The target was the anti-sigma F factor antagonist from Anaeromonas.

Target sequence: MKFNNQKNTLFVDLNGELDHHNAQKIREKIDSHINENGYKNISLNLQGLNFMDSSGIGLIMGRYKLVNELGGTVFLTNVNPRVAKILDMSGIHKLVDVYDSEEEVLQHL

Starting nanobody, numbered sequentially along the chain: DVQLQASGGGSVQAGGSLRLSCVASQNLSPSWKVGWYRQVPGSQRERVALISGGRITYAGSVEGRFTISRDNAKNSIYLQMNNLKPEDSAVYYCRAQLFISYWGQGTQVTVSS

The predicted pose of the binder on its target:
């Protein structure tokens, strides 16, 4: 899992699986970076994800709530068809903003 | 999967107009981002116009000449192109995205001087 920042936005590369076994650990790492630096937005790169379940939805929604209080949002990028189905069923597109790539997120910011 | 069928391209003299249409195989709710892109051989595909969250943006080179619109009842996206110039010649692609981007097959626009 890699972190970068630009334009008051924390960019996170997620890899492997985002499920009930590791969601808390992933959340804690993201929150540590936010607590130390105070970002307005979070961008999650999903390219490296092989699997996601409802724990992953909860992680994303929780991060949305956190940054939304600061007037920011959560971006998702590089969504694959498998992950897209789970995201679609959750209705999360009503909360987060989706782009194909981090380049498109930067153009939006 | 969403299928997009682009049409309306053709040959036109400089100063002319064309209207591009793109029909989706399913309903595109307002949450979908929709747009038009163009590509000249040997170059990267570039954004021409985008509708996202009620906001419309245009490439600077087409602003004031092109108008993007959508008709949700017909699952359609349109690009009205006025005052066409030879440099507008390209293959035009429609794009629709909720989580994954879907692309039309392209429609050729050729503007002769």
């Amino acid at each position: 899992m890699k972190f970068n920042n630009q334009k008051n936005t924390l960019f996170v590369d997620l890899n492997g699986e985002l499920d009930h076994h590791n969601a808390q650990k992933i959340r804690e790492k993201i929150d540590s970076h936010i607590n130390e630096n105070g970002y307005k937005n979070i961008s999650l790169n999903l390219q490296g994800l092989n699997f996601m379940d409802s724990s992953g939805i909860g992680l994303i929604m929780g991060r949305y709530k956190l940054v939304n209080e600061l007037g920011g949002t959560v971006f998702l990028t590089n969504v694959n068809p498998r992950v897209a189905k789970i995201l679609d069923m959750s209705g999360i597109h009503k909360l987060v903003d989706v782009y194909d790539s981090e380049e498109e997120v930067l153009q939006h910011l | 999967d969403v299928q997009l069928q682009a049409s309306g391209g053709g040959s036109v003299q400089a100063g002319g107009s064309l209207r591009l249409s793109c029909v989706a195989s399913q309903n595109l709710s307002p949450s979908w981002k929709v747009g038009w892109y163009r590509q000249v051989p040997g170059s990267q595909r570039e954004r021409v116009a985008l509708i996202s969250g009620g906001r419309i943006t245009y490439a600077g080179s087409v602003e004031g000449r092109f108008t993007i619109s959508r008709d949700n009842a017909k699952n359609s996206i349109y690009l009205q192109m006025n005052n066409l110039k030879p440099e507008d010649s390209a293959v035009y692609y429609c794009r629709a995205q909720l989580f994954i981007s879907y692309w039309g097959q392209g429609t050729q626009v050729t503007v002769s001087s």

All structures were computed, as was every verdict on whether a mutation helped, harmed or preserved binding; nothing was measured.

The first mutant carried Gln97→Arg/Ile100→Val, both in the nanobody's CDR3. Gln97 had packed against the target's Tyr99 and hydrogen-bonded to its Asp100, while Ile100 lay against the target's Asn80, Pro81 and Ala84. The pair was predicted to be strongly deleterious, and the starting design remained the current lead. No reliable complex emerged, so neither the longer, charged arginine nor the shorter valine could be singled out.

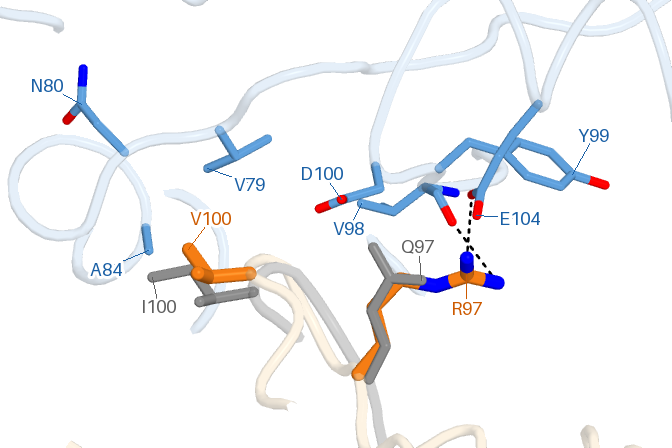
Gln97→Arg/Ile100→Val near the target's Asn80, Ala84, Tyr99 and Asp100, with old side chains in gray, new ones in orange and target residues in blue. Dashes in these pictures mark polar contacts in a single prediction; the description keeps to bonds found in a majority of the models.

Gln97→Gly/Phe99→Leu removed the same glutamine side chain and shortened its CDR3 neighbor Phe99, whose ring sat among the target's Val79, Ala84, Leu87, Asp88, Ile92, His93 and Val98. This mutant ranked far worse and could not be placed with confidence. A more flexible loop and a less well filled hydrophobic patch may both have contributed.

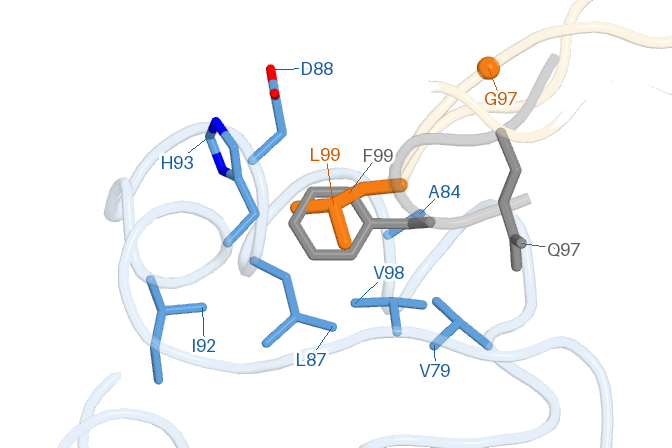
Gln97→Gly/Phe99→Leu with the target's Ala84, Leu87, His93 and Val98.

In Arg95→Tyr/Phe99→Leu, the same ring replacement accompanied a mutation of CDR3 Arg95, which had formed salt bridges with the target's Asp100 and Glu104. The combination was predicted to be neutral and was not adopted. Tyr95 only grazed target Asp100, Leu99 kept contact with just Leu87, Asp88 and His93, and the binder's Gln97 lost its hydrogen bond. However, the binder's Tyr37 now packed against and hydrogen-bonded to target Glu104, and its Arg47 formed a salt bridge there. These framework contacts may have offset the losses.

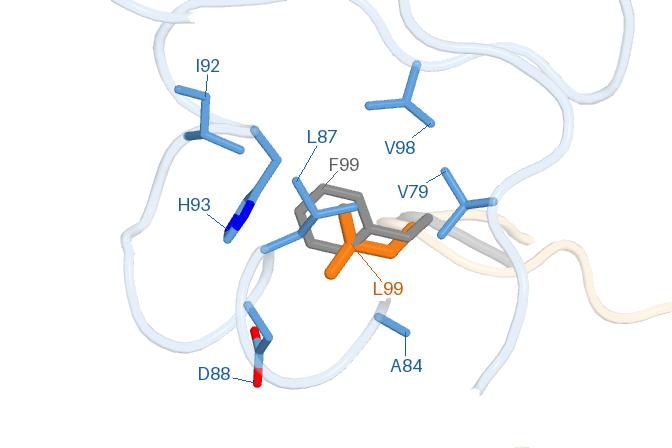
The Phe99→Leu mutation with the target's Leu87, Asp88, His93 and Val98.

Phe99→His/Ser101→Glu altered both the ring in the hydrophobic patch and a CDR3 serine that hydrogen-bonded to the target's Asp100. The mutant was predicted to bind much worse, and its position on the target was uncertain. Histidine is more polar than phenylalanine, and glutamate could be repelled by the aspartate, so either might have been responsible.

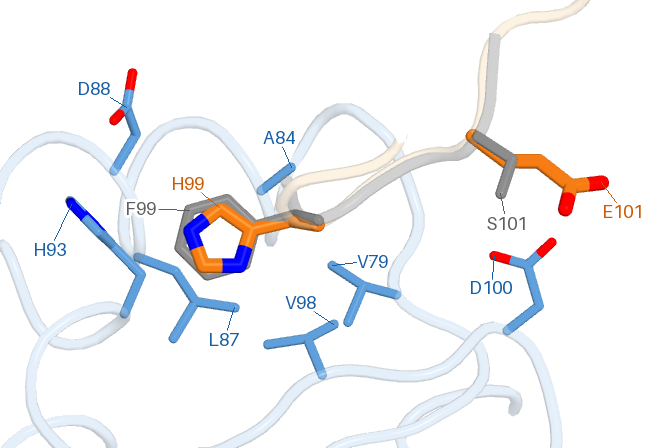
Phe99→His/Ser101→Glu, laid onto the earlier design's pose, with the target's Leu87, His93, Val98 and Asp100.

Arg95→His exchanged the binder's salt-bridge partner for target Asp100 and Glu104. It ranked worse, with no dependable binding mode. Being shorter and mostly uncharged at neutral pH, histidine probably could not serve both carboxylates.

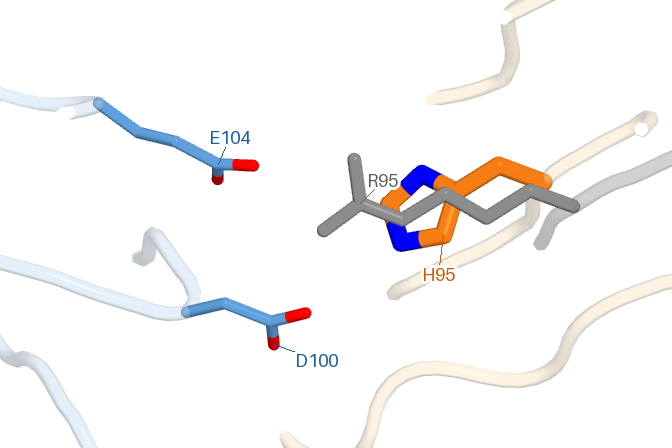
Arg95→His with the target's Asp100 and Glu104.

With Phe99→Asn, a small amide took the place of the ring that lay among the target's Leu87, Ile92 and Val98. The modelled interaction became much weaker, and no convincing pose was found. Asparagine would probably leave much of this nonpolar surface uncovered while offering polar atoms that are costly to bury.

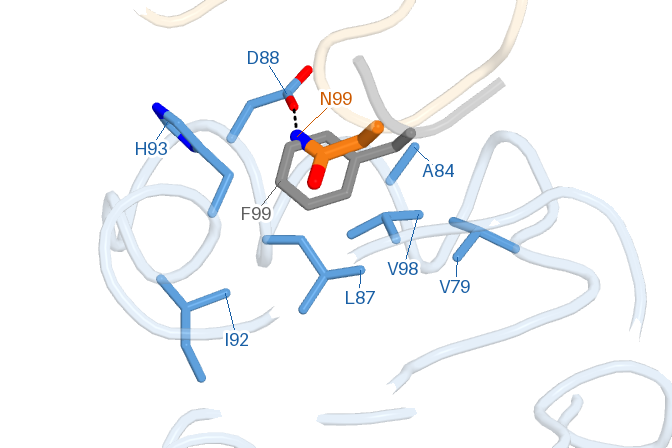
Phe99→Asn with the target's Val79, Leu87, Ile92 and Val98.

Leu98→Trp enlarged a CDR3 residue that rested on the target's His93. The modelled interface deteriorated sharply, leaving no trustworthy contacts to inspect. The indole may have been too bulky for this position or may have disturbed the loop.

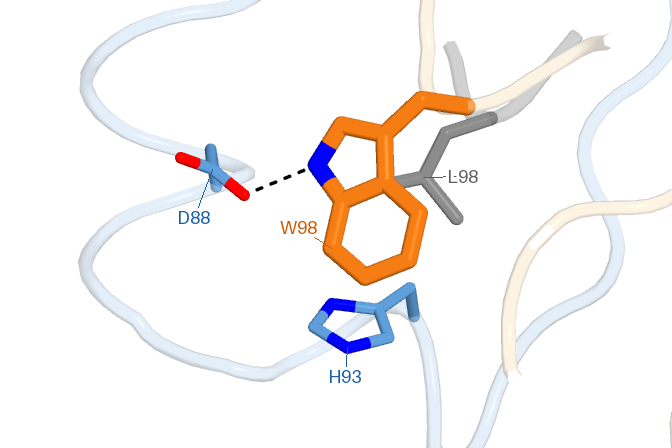
Leu98→Trp with the target's Asp88 and His93.

Ser101→Gly removed the binder side chain at a position that hydrogen-bonded to target Asp100. This mutant ranked far below the current lead and had no well-defined pose. Loss of the hydroxyl, added backbone freedom, or both could account for the result.

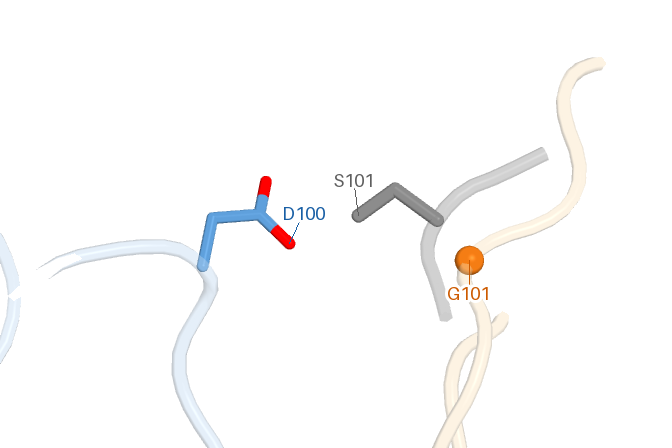
Ser101→Gly with the target's Asp100.

Arg95→Tyr was then tested alone, again replacing the residue that bridged the target's Asp100 and Glu104. It was predicted to be deleterious, and the complex was poorly defined. The loss of positive charge was a plausible cause, as with histidine. Yet the same tyrosine had been tolerated alongside Leu99, which suggested that its cost depended on whether the nanobody found compensating contacts.

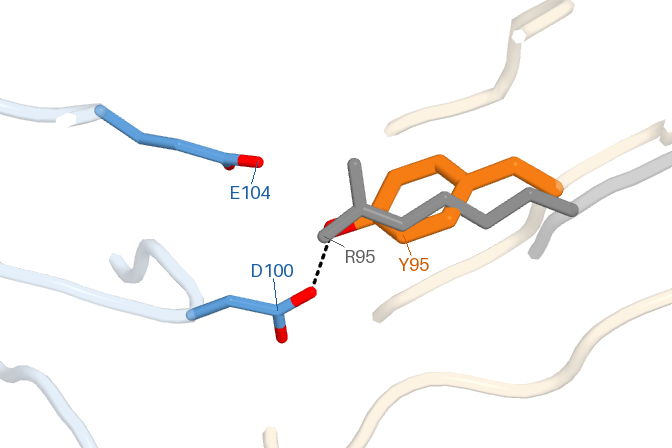
Arg95→Tyr with the target's Asp100 and Glu104.

In CDR1, Ser31→Asn changed a residue that made only a glancing contact with the target's His93. The mutant was predicted to bind worse and was not confidently docked. So slight an original contact did not explain the decline.

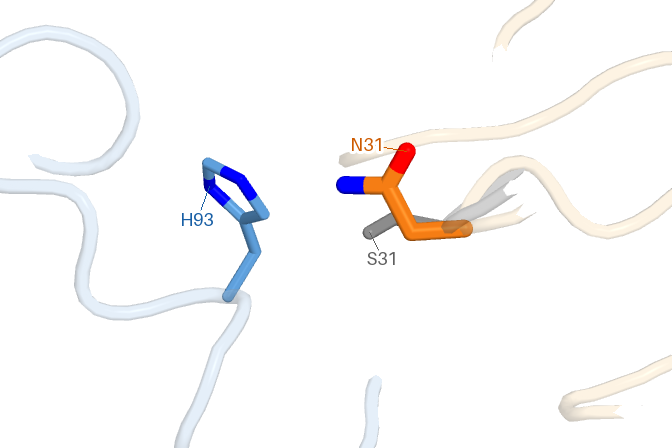
Ser31→Asn with the target's His93.

Ser101→Asp put a carboxylate where the binder's serine had hydrogen-bonded to target Asp100. The prediction was strongly deleterious, with no settled pose. Repulsion between the two aspartates was likely, although the glycine result suggested that simply losing the serine was already costly.

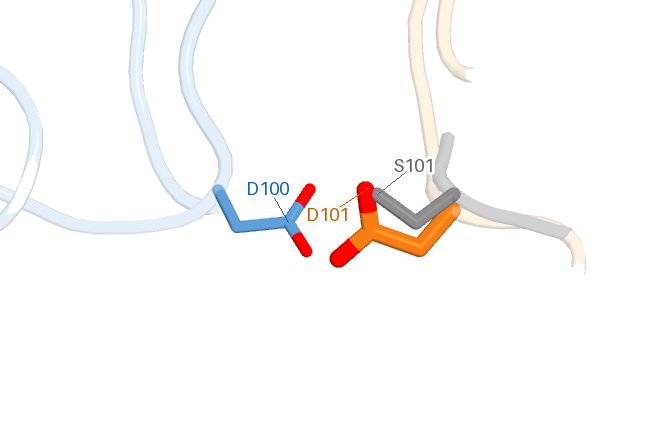
Ser101→Asp, laid onto the earlier design's pose, with the target's Asp100.

Lys33→Leu/Phe99→Met combined mutations in CDR1 and CDR3. Lys33 had formed a salt bridge with the target's Asp97, hydrogen-bonded to the backbone of its Val98 and packed on its Tyr99, while the binder's Phe99 occupied the hydrophobic patch. The mutant ranked far worse and yielded no credible complex. Leucine could make neither polar interaction, and methionine lacked the rigid ring, but their separate effects were unknown.

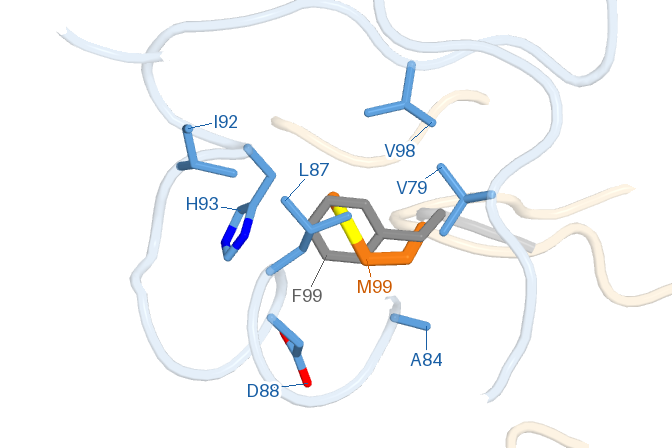
The Phe99→Met mutation with the target's Ala84, Leu87, Ile92 and Val98.

Gln97→Arg, on its own, replaced the glutamine that touched the target's Tyr99 and Asp100. The modelled interaction weakened greatly, and the binding mode was unresolved. Arginine was thus sufficient to reproduce the first mutant's decline. Despite the nearby aspartate, a long cation may have fitted poorly close to the binder's own Lys33 and Arg95.

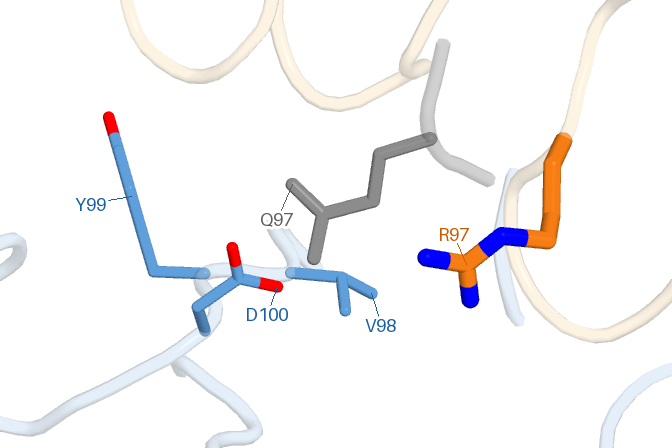
Gln97→Arg with the target's Val98, Tyr99 and Asp100.

Phe99→Tyr added a hydroxyl to the ring lying between the target's Val79, Ala84, Leu87, Asp88, Ile92, His93 and Val98. It was predicted to be beneficial and became the current lead. The tyrosine no longer touched Val79 or Ala84 but kept the other packing contacts, and it hydrogen-bonded to His93 and to the backbone of Leu87 and His93. The gain probably came from satisfying these polar groups while retaining a large aromatic surface.

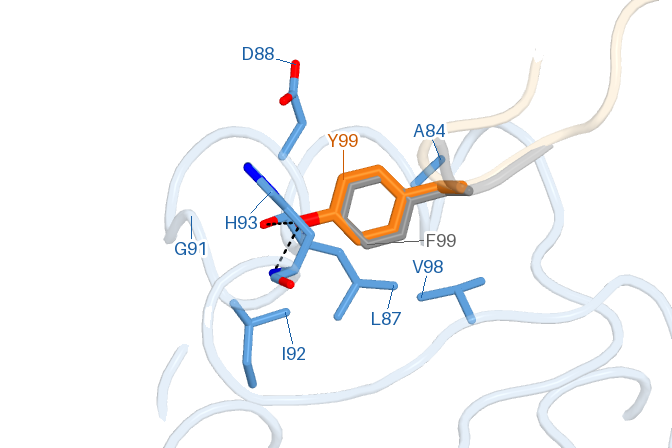
Phe99→Tyr with the target's Leu87, Asp88, Ile92, His93 and Val98.

On this background, Ser31→Asp/Tyr99→Trp changed the serine that skimmed target His93 and the tyrosine that bonded to target Leu87 and His93. The modelled interface improved, and both mutations were carried forward. Asp31 packed against His93 and hydrogen-bonded to it. Trp99 gave up the tyrosine's hydrogen bonds but made one to target Asp88 and extended its packing to Ala84 and Val96. The broader ring and the new CDR1 contact were both plausible contributors, though this mutant could not separate them.

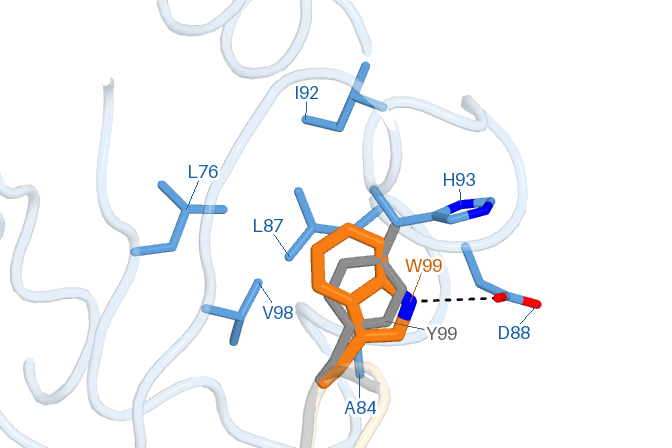
The Tyr99→Trp mutation with the target's Ala84, Leu87, Asp88, His93 and Val98.

Ile100→Thr introduced a smaller, polar side chain where the binder's isoleucine packed on the target's Pro81 and Ala84. It ranked worse than the current lead. Thr100 lost both contacts and only brushed target Asp100, while the binder's Trp99 traded contact with Val96 for Val79. The helical surface at Pro81 and Ala84 apparently preferred a nonpolar cover.

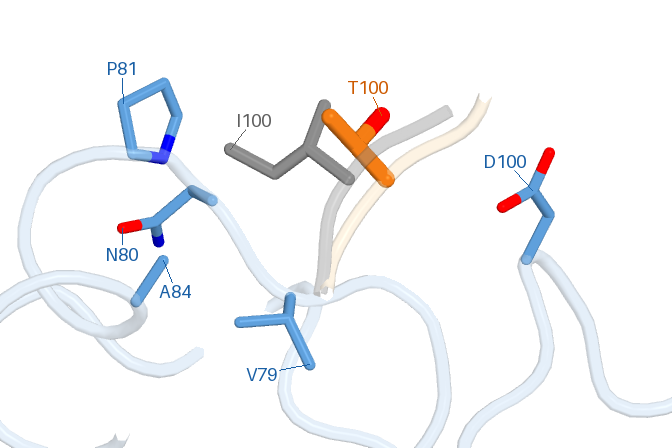
Ile100→Thr with the target's Asn80, Pro81, Ala84 and Asp100.

Gln97→Leu replaced a binder residue whose only steady contact in the current lead was its hydrogen bond to target Asp100. The mutant was predicted to bind far better and took over as the current lead. Leu97 packed on the target's Val98, and the binder's Lys33 regained its packing on target Tyr99. A compact hydrophobic side chain seemed to suit this strand better than glutamine or arginine, and the lost hydrogen bond may have mattered little because Arg95 and Ser101 also engaged Asp100.

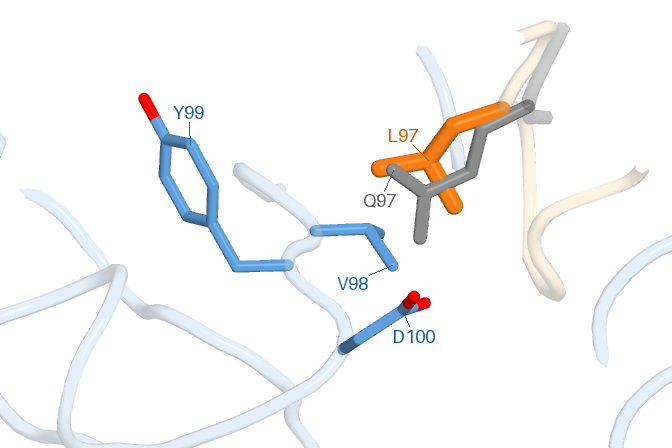
Gln97→Leu with the target's Val98, Tyr99 and Asp100.

Trp99→Leu reduced the binder side chain that spanned the target's Ala84, Leu87, Asp88, Ile92, His93, Val96 and Val98 and hydrogen-bonded to Asp88. The modelled interaction grew weaker, so tryptophan was retained. Leu99 reached only Ala84, Leu87 and Asp88, and the binder's Asp31 lost its hold on target His93, although Ile100 gained contact with target Val79. In this background, the large ring probably both filled the patch and helped position CDR1.

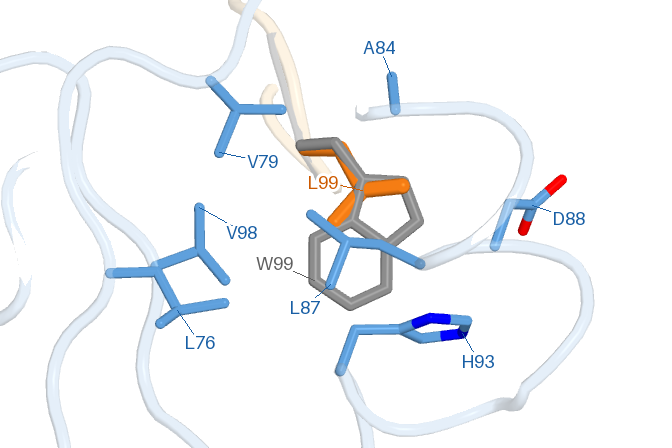
Trp99→Leu with the target's Ala84, Leu87, Asp88, His93 and Val98.

Arg55→Ala shortened a CDR2 residue that had no persistent contact with the target. It was predicted to be neutral, and the current lead was kept. Alanine made no lasting contact either, consistent with a position outside the binding surface.

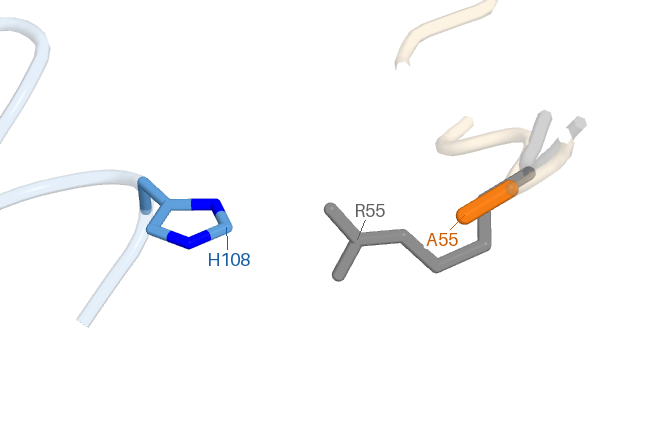
Arg55→Ala with the target's His108.

The best design overall carried Ser31→Asp/Gln97→Leu/Phe99→Trp. It ranked far better than the starting nanobody and had a confidently predicted interface, in which Asp31 also formed a salt bridge with the target's Lys94.

Final sequence: DVQLQASGGGSVQAGGSLRLSCVASQNLSPDWKVGWYRQVPGSQRERVALISGGRITYAGSVEGRFTISRDNAKNSIYLQMNNLKPEDSAVYYCRALLWISYWGQGTQVTVSS

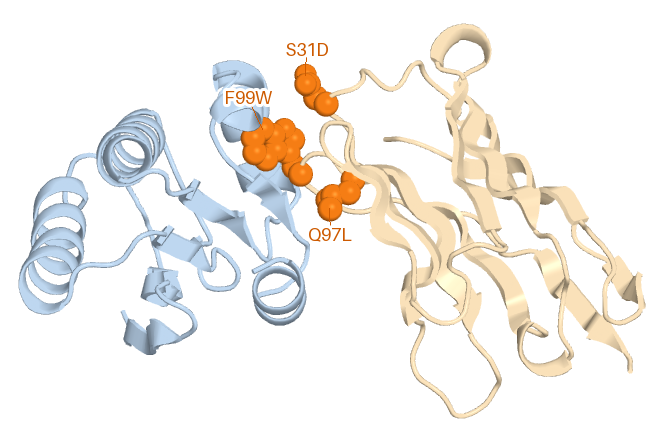
The whole final complex, with the target in pale blue, the binder in pale orange and the side chains that differ from the start as orange spheres.

Taken together, the predictions favored a hydrophobic CDR3 center flanked by polar contacts. Binder position 99 called for a large aromatic residue, tyrosine or, with Asp31, tryptophan, to cover the target's Leu87, Ile92, His93 and Val98 and hydrogen-bond at the edge of that patch. Around it, the models favored leucine at 97 against target Val98, leucine at 98 against His93 and isoleucine at 100 against Pro81 and Ala84.

At the margins, the target's acidic Asp100 and Glu104 were best served in the models by the binder's Arg95 and Ser101. The best design also kept Lys33 opposite target Asp97 and placed Asp31 beside His93 and Lys94, although neither residue was tested in isolation. The predictions argued against small or strongly polar residues at binder position 99, arginine at 97, tryptophan at 98, threonine at 100, asparagine at 31, glycine or an acid at 101, and removing the charge at 95 without compensating contacts.